# Fitting a nanobody to a metal-binding protein from Alistipes indistinctus

How can a binder grip a surface made mostly of loops? This site on a metal-binding protein from Alistipes indistinctus mixes prolines and aromatic rings with charged side chains and exposed backbone. A nanobody has to cover the greasy parts without leaving the polar groups short of partners.

Target sequence: MYRTETLTETLPLAELTRRFRNPEKFIAYCRECGRYGHCWACPPYEFDPSEVLAGYTVAWIAGIRIIPDEALRNRLATPEEATEAGREMLARVRAAVDPQLLAIERKHPGSRAFFAGTCFACPEGTCTRHKGIPCRHPDRVRPSLEAFGFDIGAISSELLHNELKWSRDGQLPEYFTLVSALFCAESGDTGTFTLTAQNPIP

Starting nanobody: QLQLVESGGGLVQAGGSMRLSCAASGSSIGVQMGWHRQAPGKQRELVAAIWKDKTYYDDSVKGRFTISRDNTKNTVYLQMNSLKVEDTAVYYCARLDYSKFFPVYWGQGTQVTVSS

Backbone model:
Amino acid sequence: MYRTETLTETLPLAELTRRFRNPEKFIAYCRECGRYGHCWACPPYEFDPSEVLAGYTVAWIAGIRIIPDEALRNRLATPEEATEAGREMLARVRAAVDPQLLAIERKHPGSRAFFAGTCFACPEGTCTRHKGIPCRHPDRVRPSLEAFGFDIGAISSELLHNELKWSRDGQLPEYFTLVSALFCAESGDTGTFTLTAQNPIP
Amino acid sequence: QLQLVESGGGLVQAGGSMRLSCAASGSSIGVQMGWHRQAPGKQRELVAAIWKDKTYYDDSVKGRFTISRDNTKNTVYLQMNSLKVEDTAVYYCARLDYSKFFPVYWGQGTQVTVSS
């Protein structure tokens, strides 16, 4: 189906924020998303994200490149099939990576995971936020970098040296890139951190 | 500083009642409070929550369990009636602070065992 490659970088959180954070620009995209105000992991928040970020000093950035097999790319007949295949691949990689990131967070007090996209803790469309009901899985809900105003495109290209690829003519891109992070309150040995996405078929 | 201490668990026969208490120390329980439970081999699941005079109950306990709080004592209660064997679990008190993006403060848990 696909293979994955992992790209990582560690830097001061202040540098990441200075170079890549523009909340006016990137949170504005969240306002147009159907998840805005409907998912606990998404804006609007009852807090200032800058206050959360102030609790950390180091950022570990993990990019996961998802490379579809050529056979899969050739097999997809319509843009709708390509979109669904892409969504499924992203969900499978997230299902493998998100728990690993939470496990690292639990082993390193003062750290906080940032996932590579929307919350998958509940079945799709069933988040309790729009009903005014508390999150059912507060131990597993985490924000994404883009929900906190970070430019994922620039992080990928400038920090991880990984060109983003776009779909063309309704086809899968050459690869997808997921960007996750762990922010740490104190210097740690981020060099020991690893994430391994499972490849369902070699 | 924040400590959540559960009490009131134990062994009870099916059909019986039990009241769990969660005493907070070190700060107010005036934000969102909840009870979660974890049965052997299962994920921890939300059972009931209370915030801003609103309450929530999981469908499996609706009509049988009642969450309440006493802000003057910094204590949250879970009244459990008509208990079933399926209610057997470790029950955890939880405090959620949305102002800091979901830091969850858990109590140590109290065992509830419902015998047939």

Every structure and every change in binding described here comes from computer modelling of the interface, not from measurement. Residues are numbered sequentially along each chain, not by an antibody scheme. Each mutant is compared with the template, the best design up to that point.

## F to N at position 101

What happens when a ring in CDR3, the third binding loop, becomes a small amide? Predicted affinity is lower. F101 lies against target A41, Y45, F47, R142, P143 and F148, and its backbone hydrogen-bonds to target R112. The mutant cannot be placed reliably, which suggests that this template leans on that packing.

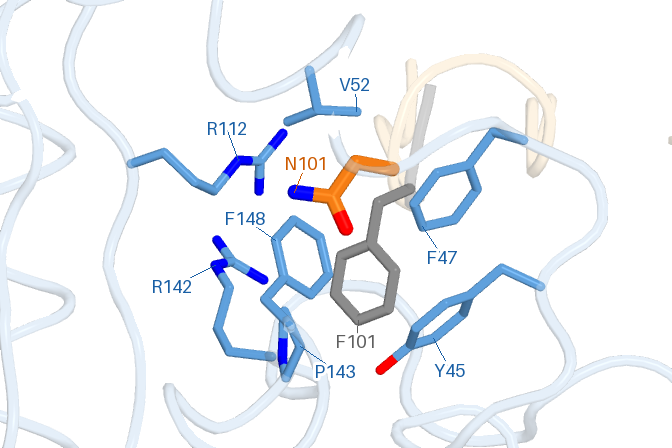
F to N at position 101 near target F47, R112 and P143, with the old side chain gray, the new one orange and target residues blue. In every panel, a dashed line is a polar contact in that particular model; the text goes by what most predictions agree on, which may be fewer bonds.

## F to S at position 101

Can serine serve there? It also lowers predicted affinity. The binding geometry is uncertain, but serine is probably too short to cover the same patch.

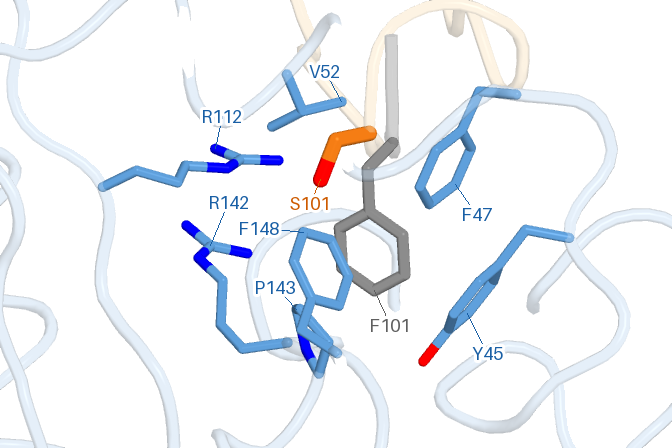
F to S at position 101, with target Y45, F47 and F148.

## Y to D at position 56

How does an acid fare in CDR2? Predicted affinity is about the same, so the template stays. Like the tyrosine, D56 touches target I133, and it adds a salt bridge to target R136. Elsewhere F101 gains target V141, but W51 loses its hydrogen bond to the backbone of target G132 and Y98 leaves target W40. Gains and losses may cancel.

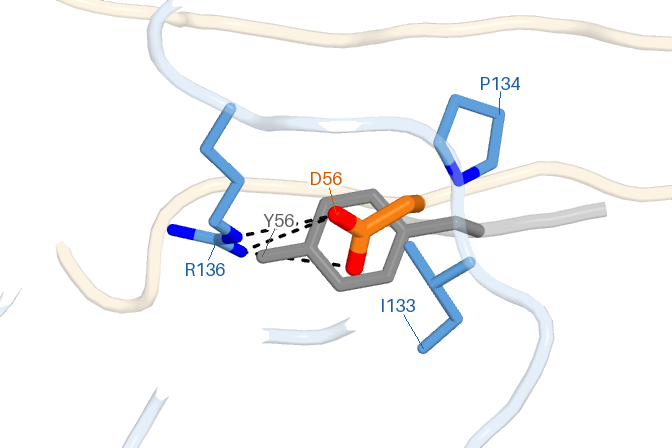
Y to D at position 56, with target I133, P134 and R136.

## F to Y at position 101

What if the ring stays and gains a hydroxyl? The mutant has lower predicted affinity. No dependable arrangement emerges, though the hydroxyl may be hard to accommodate in the largely nonpolar patch around target F47 and F148.

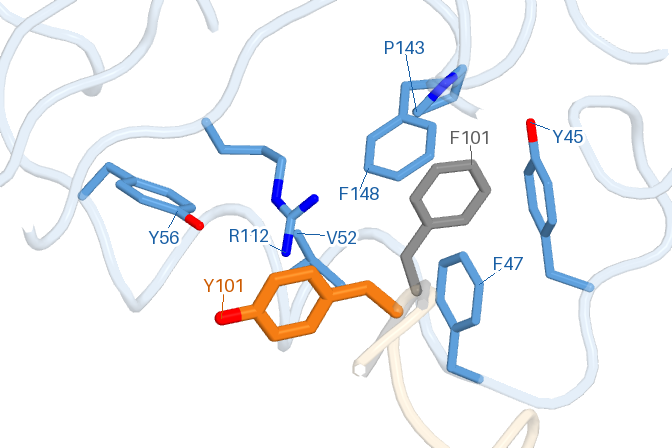
F to Y at position 101, with target F47, P143 and F148.

## V to Y at position 104

What does a large aromatic do late in CDR3? Predicted affinity falls. V104 rests on target P138, whereas the mutant has no well-defined fit. Tyrosine may be too bulky beside that proline.

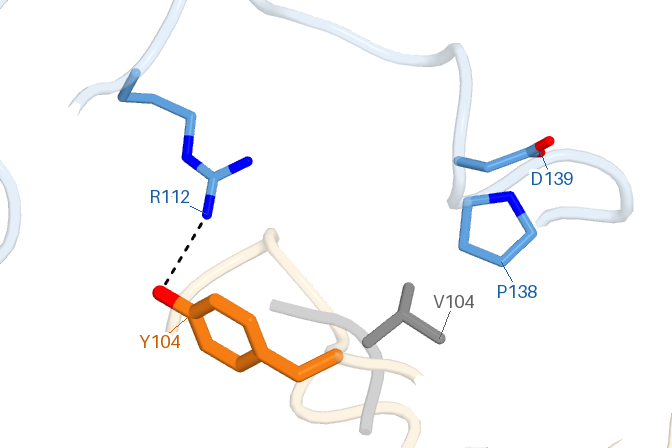
V to Y at position 104, with target P138 and D139.

## S to K at position 99

Does a positive charge matter at this CDR3 position? Predicted affinity is essentially unchanged, and serine stays. Both side chains only graze target F47, and lysine picks up no salt bridge.

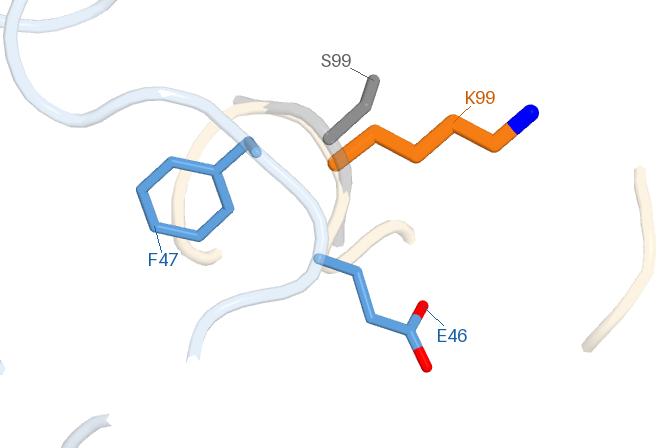
S to K at position 99, with target E46 and F47.

## F to V at position 102

Can a smaller hydrophobe replace this CDR3 ring? Predicted affinity comes out lower. F102 sits against target W40 and V141, with a backbone hydrogen bond to target R112. The mutant's placement is unresolved, but valine plausibly lacks the ring's reach.

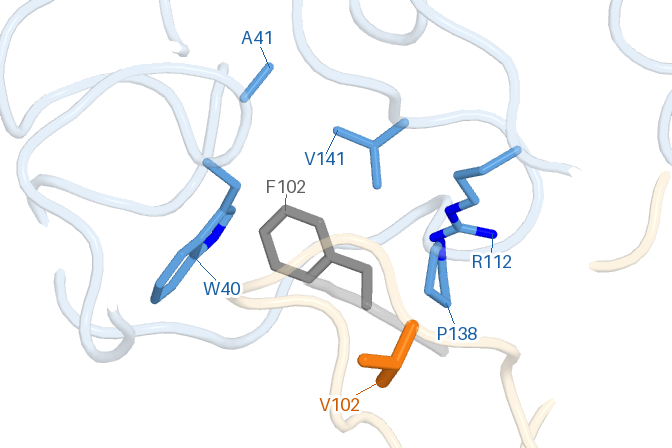
F to V at position 102, overlaid on the template's pose, with target W40, R112 and V141.

## S to L at position 99

Would leucine suit this spot in CDR3? It gives lower predicted affinity. Serine hardly meets target F47 and the mutant has no trustworthy pose, so the contacts leave the loss unexplained.

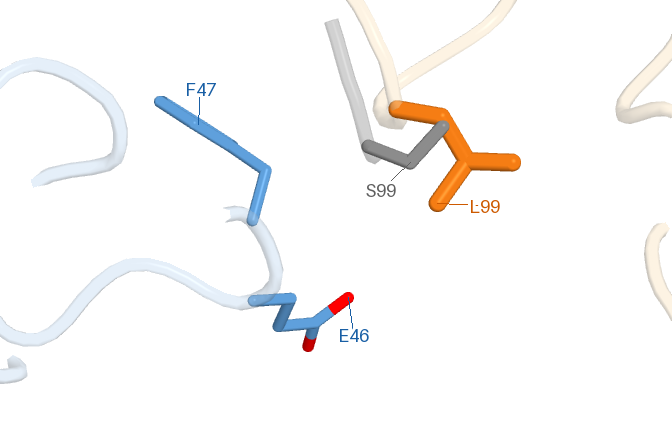
S to L at position 99, with target E46 and F47.

## L to V at position 96

What follows from shortening a side chain at the base of CDR3? Predicted affinity is higher, and this mutant becomes the template. Valine keeps leucine's contact with target P138, while framework H36 loses its own and W51 loses its hydrogen bond to target G132. These changes do not explain the gain, though valine may seat the loop better.

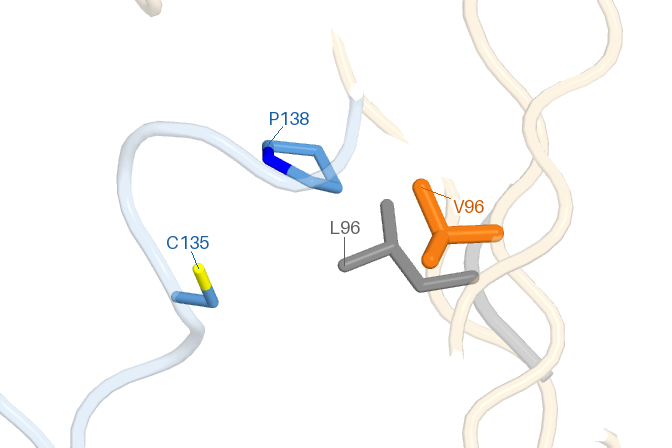
L to V at position 96, with target C135 and P138.

## F to V at position 102, with V96

Does this mutation behave differently on the new template? Again predicted affinity is lower. The ring here spans target W40, C135 and V141, and the model cannot settle the complex without it, consistent with a need for a broad nonpolar face.

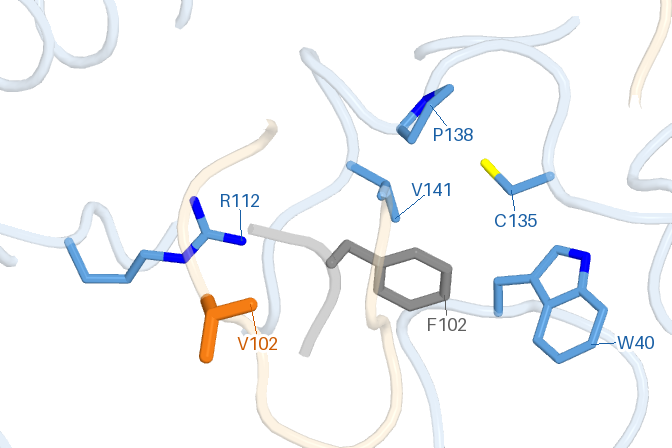
F to V at position 102, overlaid on the template's pose, with target W40, C135 and V141.

## K to V at position 100

What if a CDR3 lysine becomes short and greasy? Predicted affinity is far lower. K100 only brushes target V52 and the mutant's position is uncertain, so direct contacts offer no explanation. Branched valine might disturb the loop's shape, or the charge might matter.

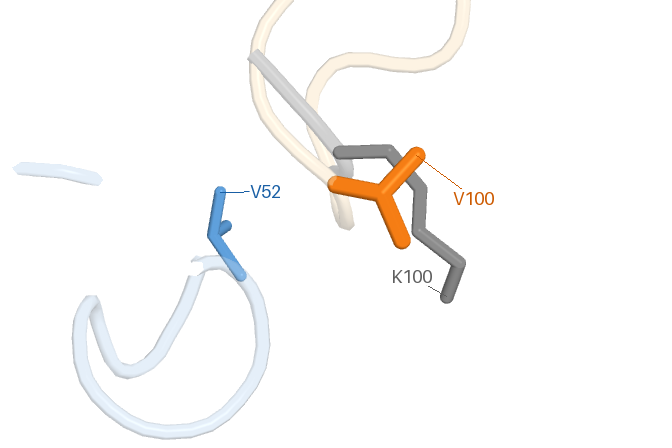
K to V at position 100, with target V52.

## F to R at position 101

Can arginine's long side chain stand in for the ring? Predicted affinity drops steeply. F101 touches a patch that includes target F47, V141 and F148, while the mutant finds no convincing fit. A positive charge may be unwelcome so near target R112.

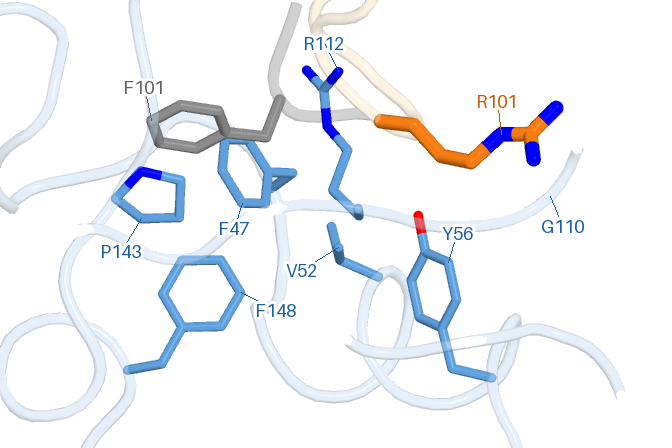
F to R at position 101, overlaid on the template's pose, with target F47, R112 and F148.

## W to L at position 51

How does CDR2 respond to an aliphatic side chain here? Predicted affinity is lower. In this template W51 meets target W40 and P134, but leucine reaches only P134. Binder Q32 and V104 also lose contacts, while H36, Q43 and Y56 gain some. The missing contact between aromatic rings is a plausible cost.

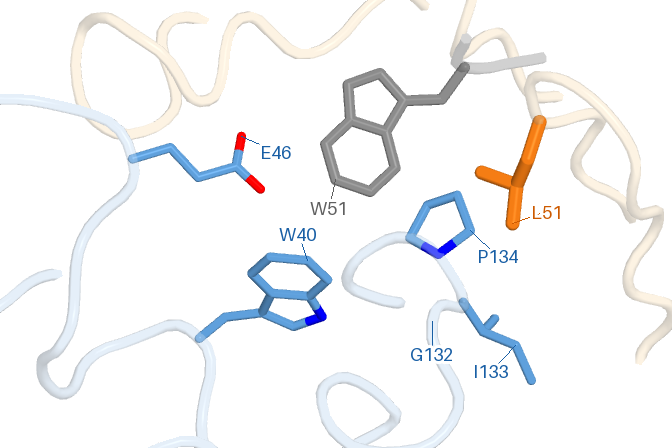
W to L at position 51, with target W40 and P134.

## W to Y at position 51

And what of tyrosine? Predicted affinity is far higher, so Y51 joins V96 in the template. It retains the packing against target W40 and P134 and adds a hydrogen bond to target E46, apparently satisfying nonpolar and polar neighbours together. Binder Q32 also gains a hydrogen bond to the backbone of target C135, and K54 reaches target G132, although W106 leaves target D139.

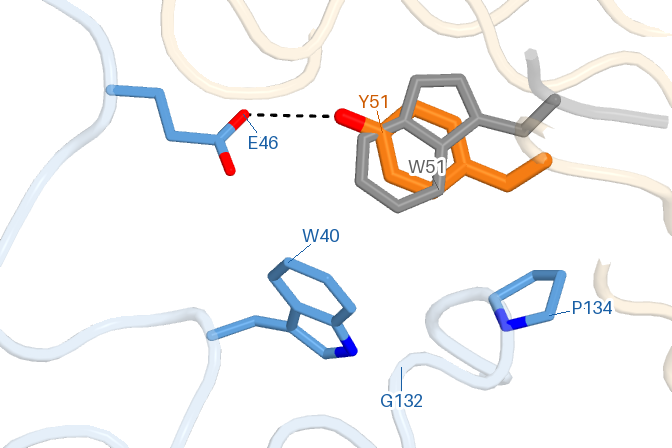
W to Y at position 51, with target W40, E46 and P134.

## Q to S at position 32

What does a shorter polar residue do in CDR1? It makes predicted affinity far lower. Q32 lies on target P134 and bonds to the backbone of target C135, whereas serine holds no lasting contact, so length seems to matter. F101 also loses target V141, and new contacts from framework H36 and W106 do not make up the difference.

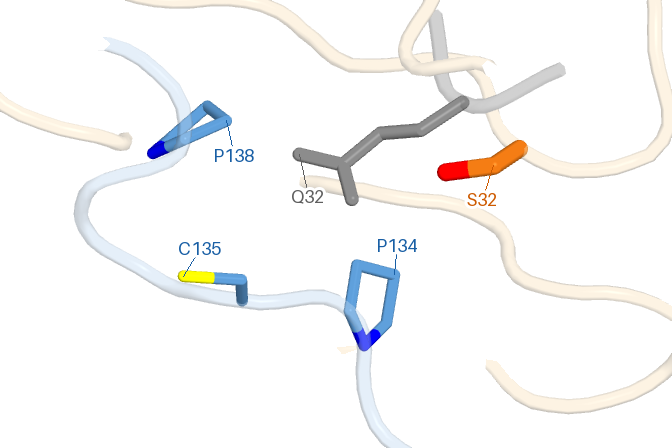
Q to S at position 32, with target P134 and C135.

## F to E at position 102

Could an acid take this ring's place? The result is much lower predicted affinity. Glutamate gives up target W40, C135 and V141 and rests against target R112 without a salt bridge. Although Y98 and S99 gain contacts, losing the ring's nonpolar cover probably dominates, as with valine.

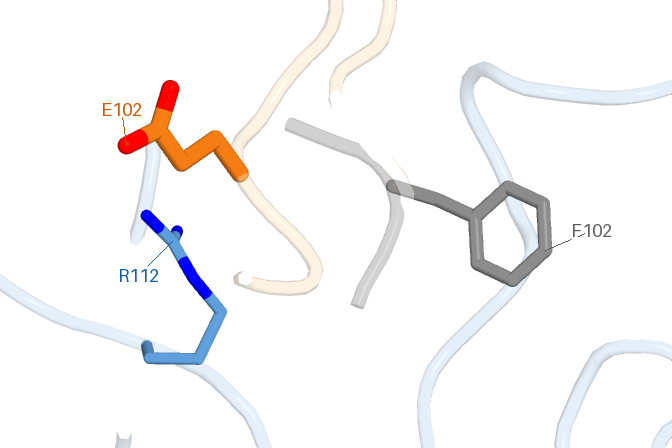
F to E at position 102, with target R112 and the old binder overlaid on the new pose.

## F to N at position 101, with Y51 and V96

How does asparagine fare on the present template? This time predicted affinity is higher, and N101 is carried forward. It keeps target F47, P143 and the backbone hydrogen bond to target R112, adds target V52, and gives up target A41, Y45, V141, R142 and F148.

The smaller footprint does not explain the gain. Perhaps Y51 and V96 secure the binder well enough that the ring is no longer needed, though their separate roles in this reversal are untested.

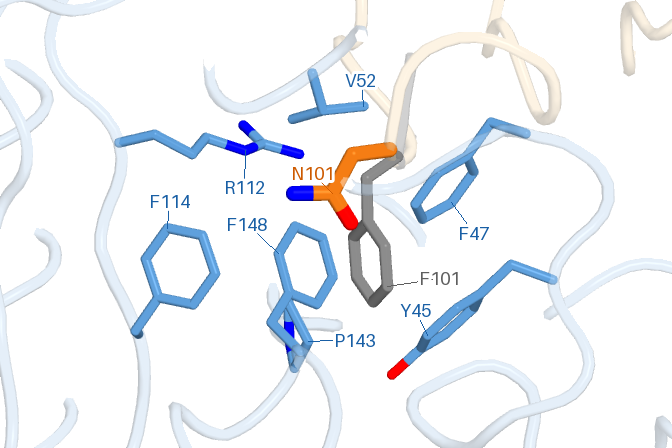
F to N at position 101, with target F47, V52, R112 and P143.

## Y to W at position 51

What if tryptophan returns now that N101 is present? Predicted affinity goes down, and Y51 stays. Tryptophan still covers target W40 and P134, but the hydrogen bond to target E46 disappears and binder Y56 loses target P134. This supports the idea that tyrosine's hydroxyl contributes.

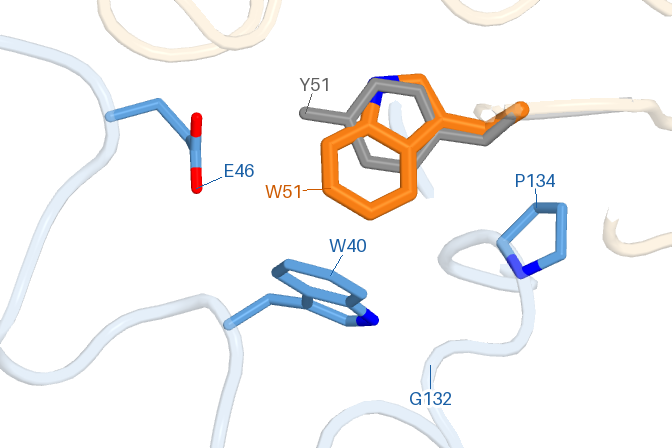
Y to W at position 51, with target W40, E46 and P134.

## What this target wants from a binder

The best design of the series carries W to Y at position 51, L to V at position 96 and F to N at position 101. Its predicted affinity is far higher than the starting nanobody's, and its interface is modelled with confidence.

Final sequence: QLQLVESGGGLVQAGGSMRLSCAASGSSIGVQMGWHRQAPGKQRELVAAIYKDKTYYDDSVKGRFTISRDNTKNTVYLQMNSLKVEDTAVYYCARVDYSKNFPVYWGQGTQVTVSS

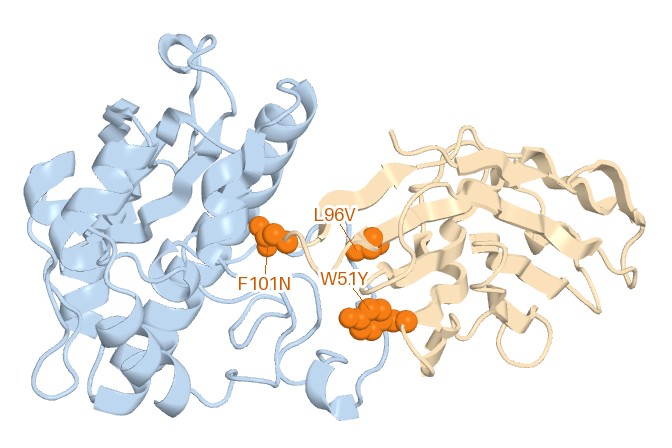
The final complex, with the target pale blue, the binder pale orange and side chains that differ from the start as orange spheres.

The predictions favor side chains that combine packing with a well-placed hydrogen bond. Tyrosine at 51 covers target W40 and P134 while reaching target E46, and glutamine at 32 is long enough to bond to the backbone of target C135. Position 102 prefers a nonpolar ring against target W40 and V141, while compact valines at 96 and 104 suit target P138. Binder Y98 on target W40 and the salt bridge from binder K52 to target E46 also feature, though neither is varied.

Position 101 depends on its surroundings: phenylalanine is favored on the starting template, and asparagine once Y51 and V96 are present. A rejected mutation can therefore deserve another try after the template changes.

The predictions argue against leucine at 51 or 99, serine at 32, valine at 100, valine or glutamate at 102, and tyrosine at 104. Serine, tyrosine and arginine at 101 are also disfavored on the templates where they are tried.